Biochemist: The target is the nascent polypeptide-associated complex subunit alpha-like UBA domain-containing protein from Embryophyta, possibly just one domain of it.

Target sequence: MEGGGGGEEGMIESREDSKDLQQQSKALDKLTDHVEDRQLDSTRVQEAMASISAAKEADLNAMRLREKELAAVKINAAEVDIIAIELELDKKVAERTLREHKGDAVAAIRYLLR

Starting minibinder: PSVAELRRAVKPMTIREIHRLHKAIKRELAGNPSPDEAELLREYSDMMVDELLERMAEAARRNGIPPAAARAQ

Modelled complex:
Amino acid sequence: MEGGGGGEEGMIESREDSKDLQQQSKALDKLTDHVEDRQLDSTRVQEAMASISAAKEADLNAMRLREKELAAVKINAAEVDIIAIELELDKKVAERTLREHKGDAVAAIRYLLR
Amino acid sequence: PSVAELRRAVKPMTIREIHRLHKAIKRELAGNPSPDEAELLREYSDMMVDELLERMAEAARRNGIPPAAARAQ
Repeated sequence: MEGGGGGEEGMIESREDSKDLQQQSKALDKLTDHVEDRQLDSTRVQEAMASISAAKEADLNAMRLREKELAAVKINAAEVDIIAIELELDKKVAERTLREHKGDAVAAIRYLLR
Repeated sequence: PSVAELRRAVKPMTIREIHRLHKAIKRELAGNPSPDEAELLREYSDMMVDELLERMAEAARRNGIPPAAARAQ
């Protein structure tokens, strides 16, 4: 005879009411935490965005400087053509390799033959 | 073959043929050869690089430095 202990009327209803109040209390706690997390997340998001933007700008500037330095390297166009044709490379690849080795065709060819 | 024999064999080859042979030598080097084989293969590779460099320099000299002229129409 477990009818009293398993009383569907009071225990179930009372538990559901208490569970509802607990869920409302938990929801309010989560809202409070969410507001604080939102403030922290917003600041962290702003800081992360600024850091990403600064890193991207620094990378772009470094790339632009390197490209400017490479473009200033004196190279022999005939050597670019010979490297590209004979080693079956794209002309841009041959030119860049030659520039990366300060216009030194021997160094560029040794690198390509590695 | 000895290095001297290989040097003679590559003289009639084109740059492309020498380059292909050099790639095959590099592939053998990557395949974990014995110390004696590796030494010989490295000597082959050094000779092939020298020959390619000589050929490329020769080609550059033949092309000279023609005046930078606009392309003819």

Structural biologist: All the structures and binding effects here are computational predictions, not laboratory measurements.

Biochemist: Is K26M in the binder likely to hurt the interaction with the target?

Structural biologist: Yes, it likely hurts it. The edit replaces a positive charge in the binder's second helix with a neutral, oily side chain. Neither version has a reliable placement on the target, so I can't point to a lost contact. The starting sequence remains the working design.

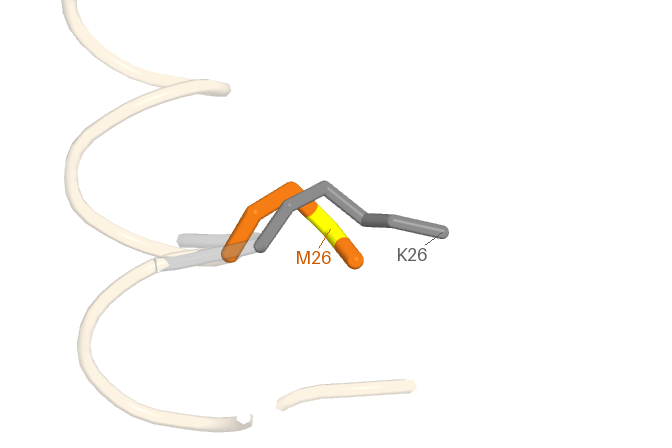
K26M, with the old binder laid onto the new pose and no target residue in range; close-ups show old side chains in gray, new ones in orange and target residues in blue. Only one of the repeated predictions is pictured each time, with dashes for its possible hydrogen bonds; only those that persist from model to model count as bonds in the text.

Biochemist: Is P12G something I'd regret ordering, binding-wise?

Structural biologist: Probably; predicted binding gets worse. Proline restricts the backbone of this binder loop, whereas glycine frees it. Extra flexibility could be the cost, but that is an inference, since neither version docks convincingly.

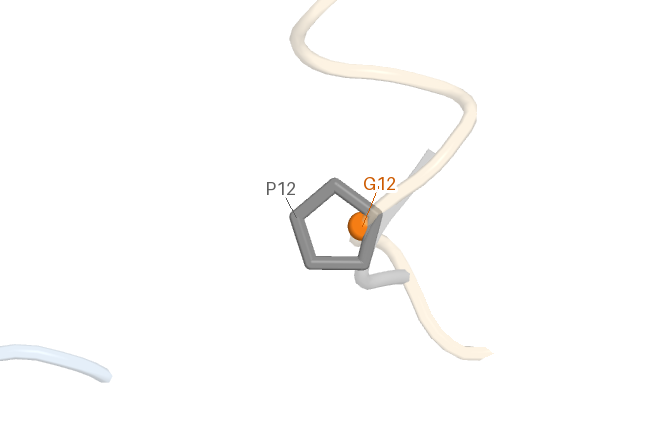
P12G, with the old binder laid onto the new pose and no target residue near enough to draw.

Biochemist: How do I15E and A59S together affect recognition of the target?

Structural biologist: Recognition is predicted to suffer. The binder's second helix trades a hydrophobic side chain for an acid, and its third gains a small hydroxyl group. The binding position stays uncertain, and I can't separate the two effects.

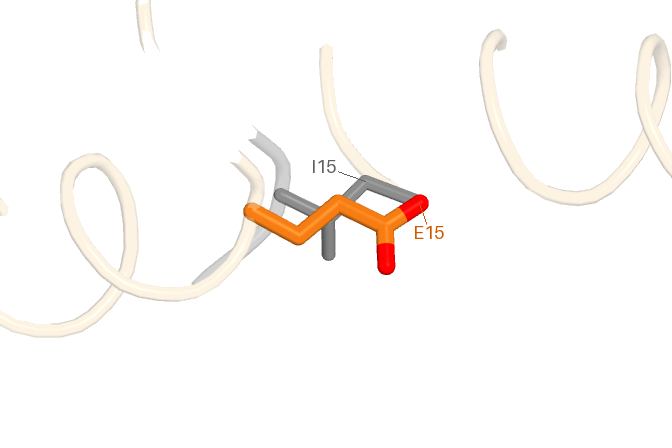
I15E, with the old binder laid onto the new pose and no target residue nearby.

Biochemist: Does the mutant with V49L and M56L outperform the working design at binding?

Structural biologist: No, it underperforms in the predictions. Both edits keep the binder's third helix hydrophobic, but leucine is larger than valine and less flexible than methionine. Shape may matter at either position, though there are no dependable contacts to tell us which.

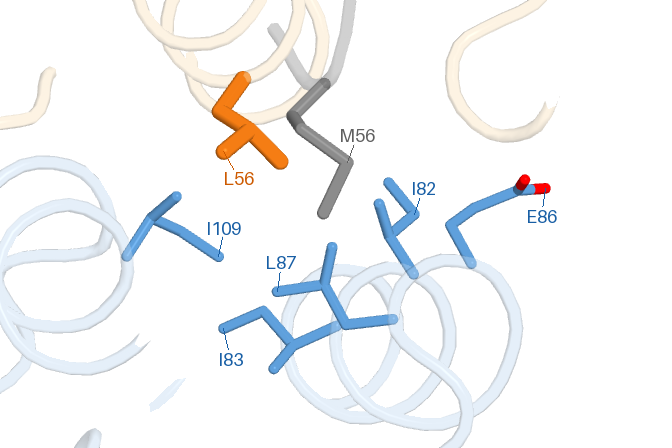
M56L, shown with target residues I82, I83, E86, L87 and I109.

Biochemist: If A68R went into the binder, would the complex be more or less stable?

Structural biologist: About equally stable, as modelled. A long, positive side chain on the binder's fourth helix leaves the docking as uncertain as before. The working design keeps its alanine.

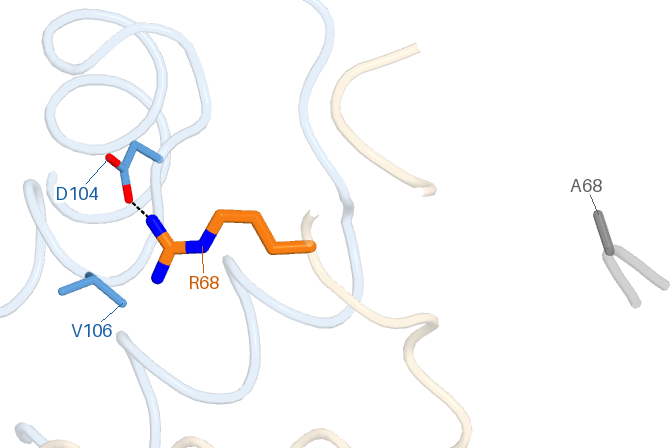
A68R with target residues D104 and V106, the old binder laid onto the new pose.

Biochemist: Do R16Y and L52Y make the binder bind better?

Structural biologist: No, it is expected to bind worse. The binder's second and third helices each gain a bulky aromatic ring, and the second loses a positive charge. With no trustworthy view of the interface, I can't blame either edit alone.

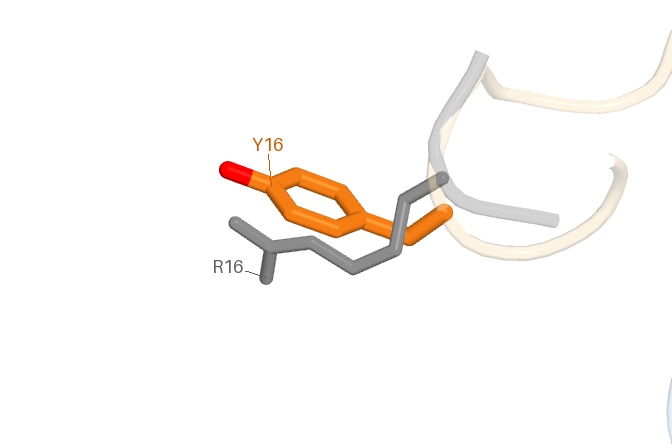
R16Y, with the old binder laid onto the new pose and no target residue within reach.

Biochemist: Is K26Y likely to harm the interaction?

Structural biologist: Yes, it likely does. Tyrosine, like methionine, removes the charge at binder position 26. That suggests lysine's flexible, positive side chain is useful, although the unresolved docking can't show how.

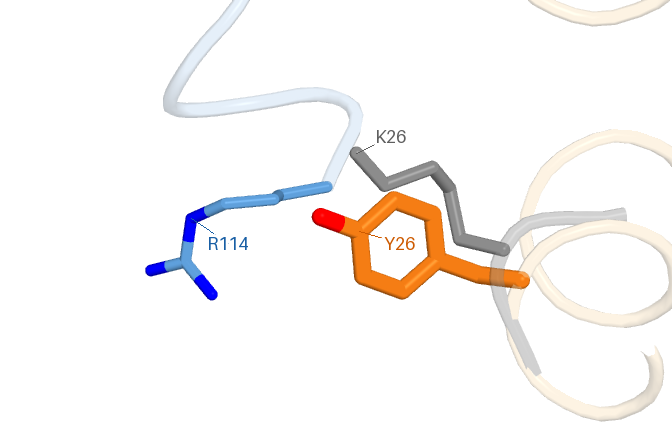
K26Y with target residue R114, the old binder laid onto the new pose.

Biochemist: Would I regret ordering D50N with L52Y?

Structural biologist: Probably; computed binding gets worse. The binder's third helix loses a negative charge and gains a ring, and the complex remains poorly defined. Both mutants containing L52Y fare worse, which makes it suspect, but each carries another edit.

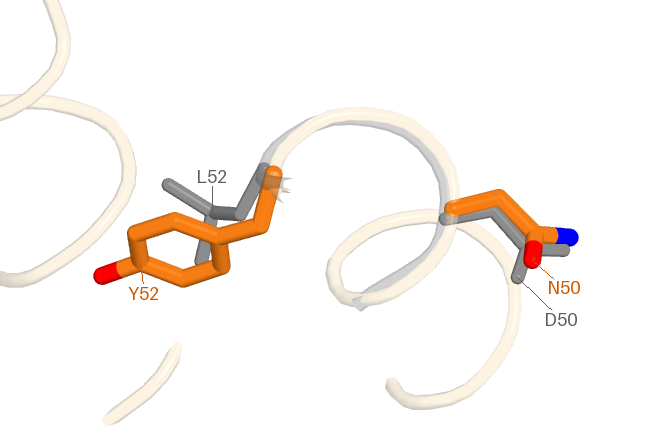
L52Y and D50N, with the old binder laid onto the new pose and no target residue close by.

Biochemist: What does A60K do to recognition of the target?

Structural biologist: Recognition suffers in the model. A compact alanine in the binder's third helix becomes long and charged. Neither version settles on the target, so contacts don't explain the decline.

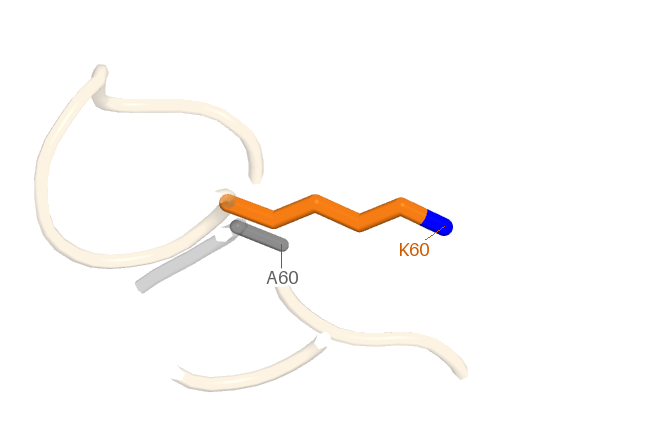
A60K, with the old binder laid onto the new pose and no target residue in range.

Biochemist: Does the V49D mutant outperform the working design?

Structural biologist: No, it is predicted to underperform. Aspartate is costly to bury and generally a poor fit in the middle of a helix. Either could matter here in the binder's third helix, but the docking is too uncertain to say. We still have the starting sequence.

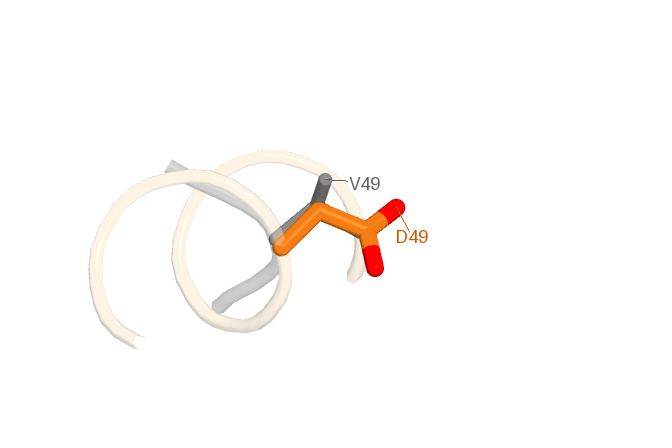
V49D, with the old binder laid onto the new pose and no target residue near enough to show.

Biochemist: With R55K in the binder, would the complex be more or less stable?

Structural biologist: Much more stable, by prediction, and this mutant becomes the working design. The binder now takes up a well-defined position. Its K26 rests against target R114, its V49 lies against target R110 and L113, and its D50 forms a salt bridge with target R110.

Yet K55 itself, in the third helix, makes no consistent contact with the target. The edit keeps the positive charge while replacing arginine's broad guanidinium group with a smaller amine. The benefit may be indirect, since the lysine's own contacts don't account for it.

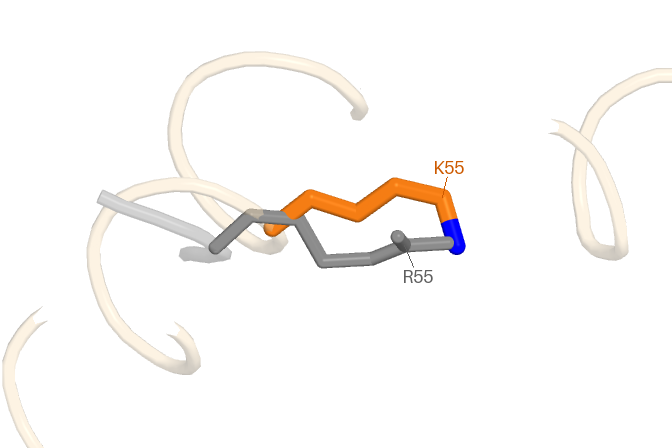
R55K, with no target residue close enough to draw.

Biochemist: Does adding K26V make it bind better?

Structural biologist: No, predicted binding is far worse. Binder K26 lies against R114 at the end of the target chain, and with valine the whole complex loses its defined arrangement. Valine is short, but the longer methionine and tyrosine also fare worse in the starting sequence. I infer that this position wants lysine's reach and polar tip together.

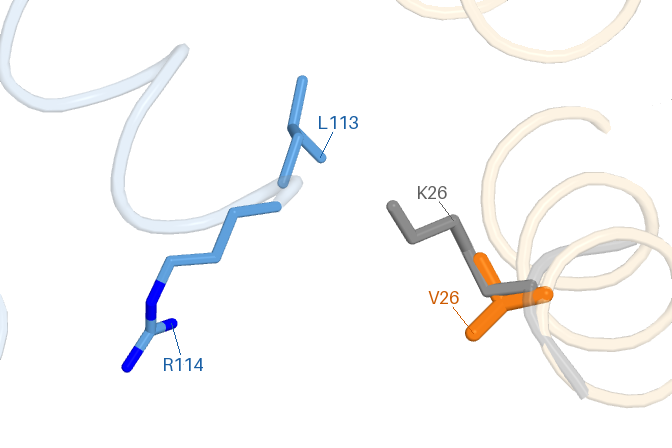
K26V with target residues L113 and R114, the mutant laid onto the earlier design's pose.

Biochemist: Is M48I likely to hurt the interaction?

Structural biologist: Yes, it likely hurts a great deal. Binder M48 has no persistent contact with the target, yet isoleucine leaves the binder without a reliable docking position. Isoleucine branches close to the backbone, so it might disturb the third helix or its fit against the rest of the binder. No direct contact explains the loss.

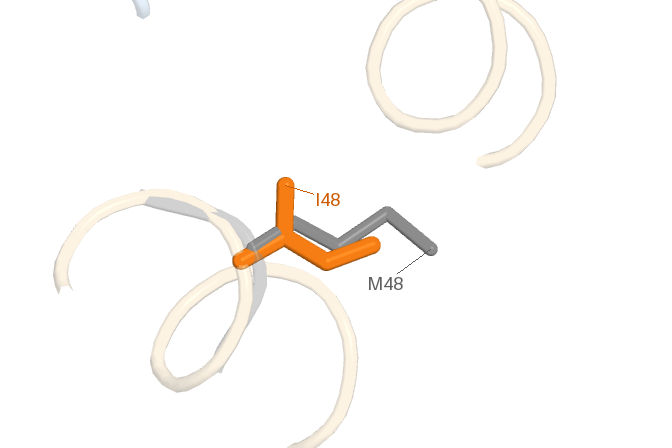
M48I, with no target residue in range.

Biochemist: Is N63S an edit I'd regret ordering?

Structural biologist: Probably; modelled binding gets worse. Binder N63, in the third helix, only grazes target I82, and the smaller serine does the same. That nearly unchanged contact doesn't explain the drop, and the asparagine stays.

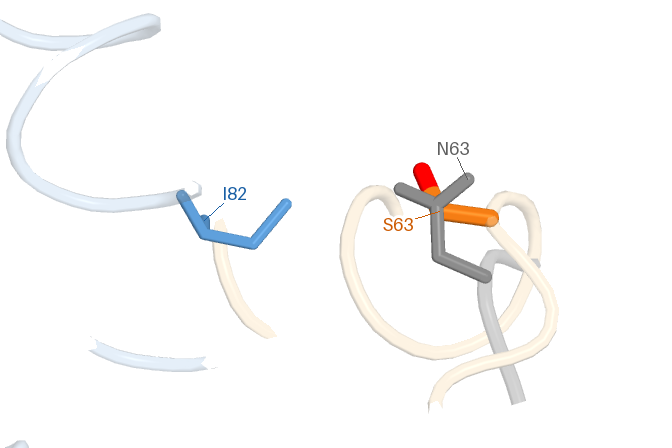
N63S, shown with target residue I82.

Biochemist: How does recognition change with M48I and A59H together?

Structural biologist: It is predicted to suffer badly. Binder A59 brushes target I82 and E86, and the mutant no longer docks with any certainty. Histidine could crowd that spot, but M48I causes a large loss alone, so this says little about A59H. The working design still carries only R55K.

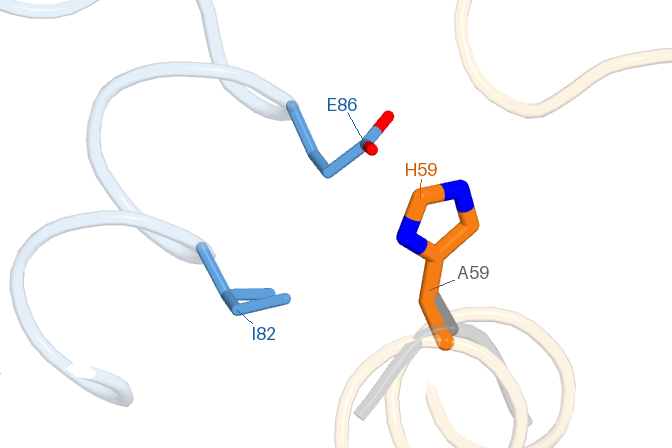
A59H with target residues I82 and E86, the mutant laid onto the earlier design's pose.

Biochemist: Does the mutant with L29N and V49I outperform the working design?

Structural biologist: Yes, it outperforms in the predictions, and both edits are kept. Binder position 29, in the second helix, has no lasting target contact as leucine or asparagine. At binder position 49, isoleucine keeps valine's contacts with target R110 and L113 and also reaches I109. Its extra carbon plausibly fills that hydrophobic patch better, though neither edit appears alone, so I can't assign the credit.

The binder also shifts. Its H19 and K26 gain hydrogen bonds to the backbone of target L87 and R114, respectively, and its M48 now meets target L113. In exchange, binder D50 loses its salt bridge with target R110, binder L52 leaves target L113, and binder L53 leaves target I109.

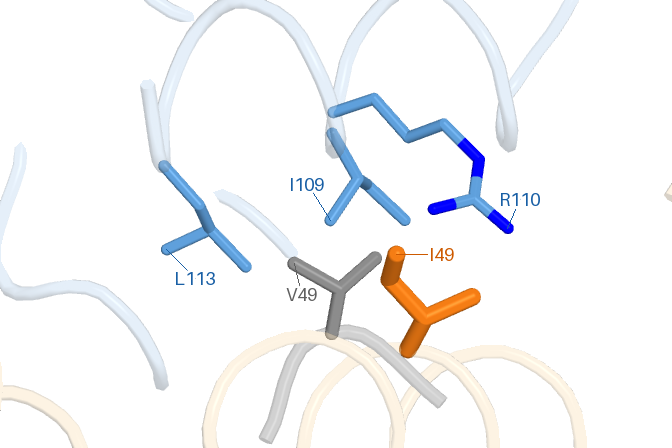
V49I with target residues I109, R110 and L113, the old binder laid onto the new pose.

Biochemist: Which design is best overall?

Structural biologist: The one combining L29N, V49I and R55K. It has a confidently modelled interface and is predicted to bind far better than the start.

Final sequence: PSVAELRRAVKPMTIREIHRLHKAIKRENAGNPSPDEAELLREYSDMMIDELLEKMAEAARRNGIPPAAARAQ

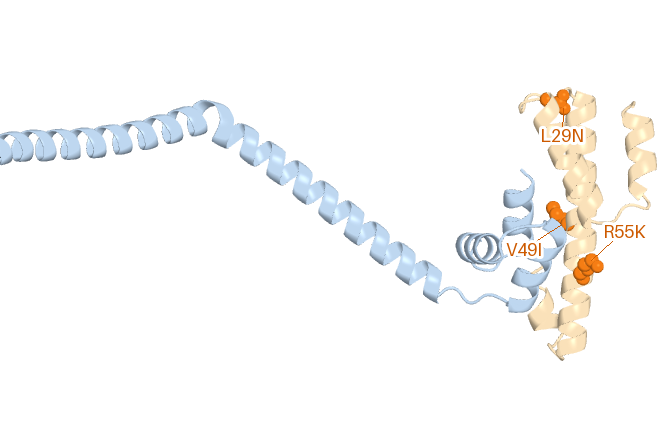
The whole final complex, with the target in pale blue, the binder in pale orange and the side chains that differ from the start as orange spheres.

Biochemist: So what does this target want from a binder?

Structural biologist: The predictions favor a helix that lays nonpolar side chains across the target's helices. The binder's third helix does this. Its M48 meets target L113, and its I49 covers target I109, R110 and L113. Binder L52 sits against target E86, L87 and I109, and binder L53 against target V106. Flexible binder M56 reaches target E79, I82, I83 and A105, while binder K55, in this final arrangement, lies along target I82 and E86.

Around that patch, they favor complementary charges and hydrogen bonds to the target's backbone. Binder R16 and R20 form salt bridges with target E88, and binder D46 pairs with target R110. Binder R16, H19 and K26 hydrogen-bond to the backbone of target I85, L87 and R114, respectively. Binder I15 adds a contact with target E86.

As for what to avoid, the predictions favor keeping lysine at binder position 26 over methionine, tyrosine or valine, and lysine at 55 over arginine. They go against isoleucine at binder position 48, aspartate at 49, glycine at 12, lysine at 60 and serine at 63. Tyrosine at 52 is doubtful, though it appears only in combination. Even conservative edits need care, because R55K and M48I both have large predicted effects at positions with no consistent target contact in the design that carries R55K alone.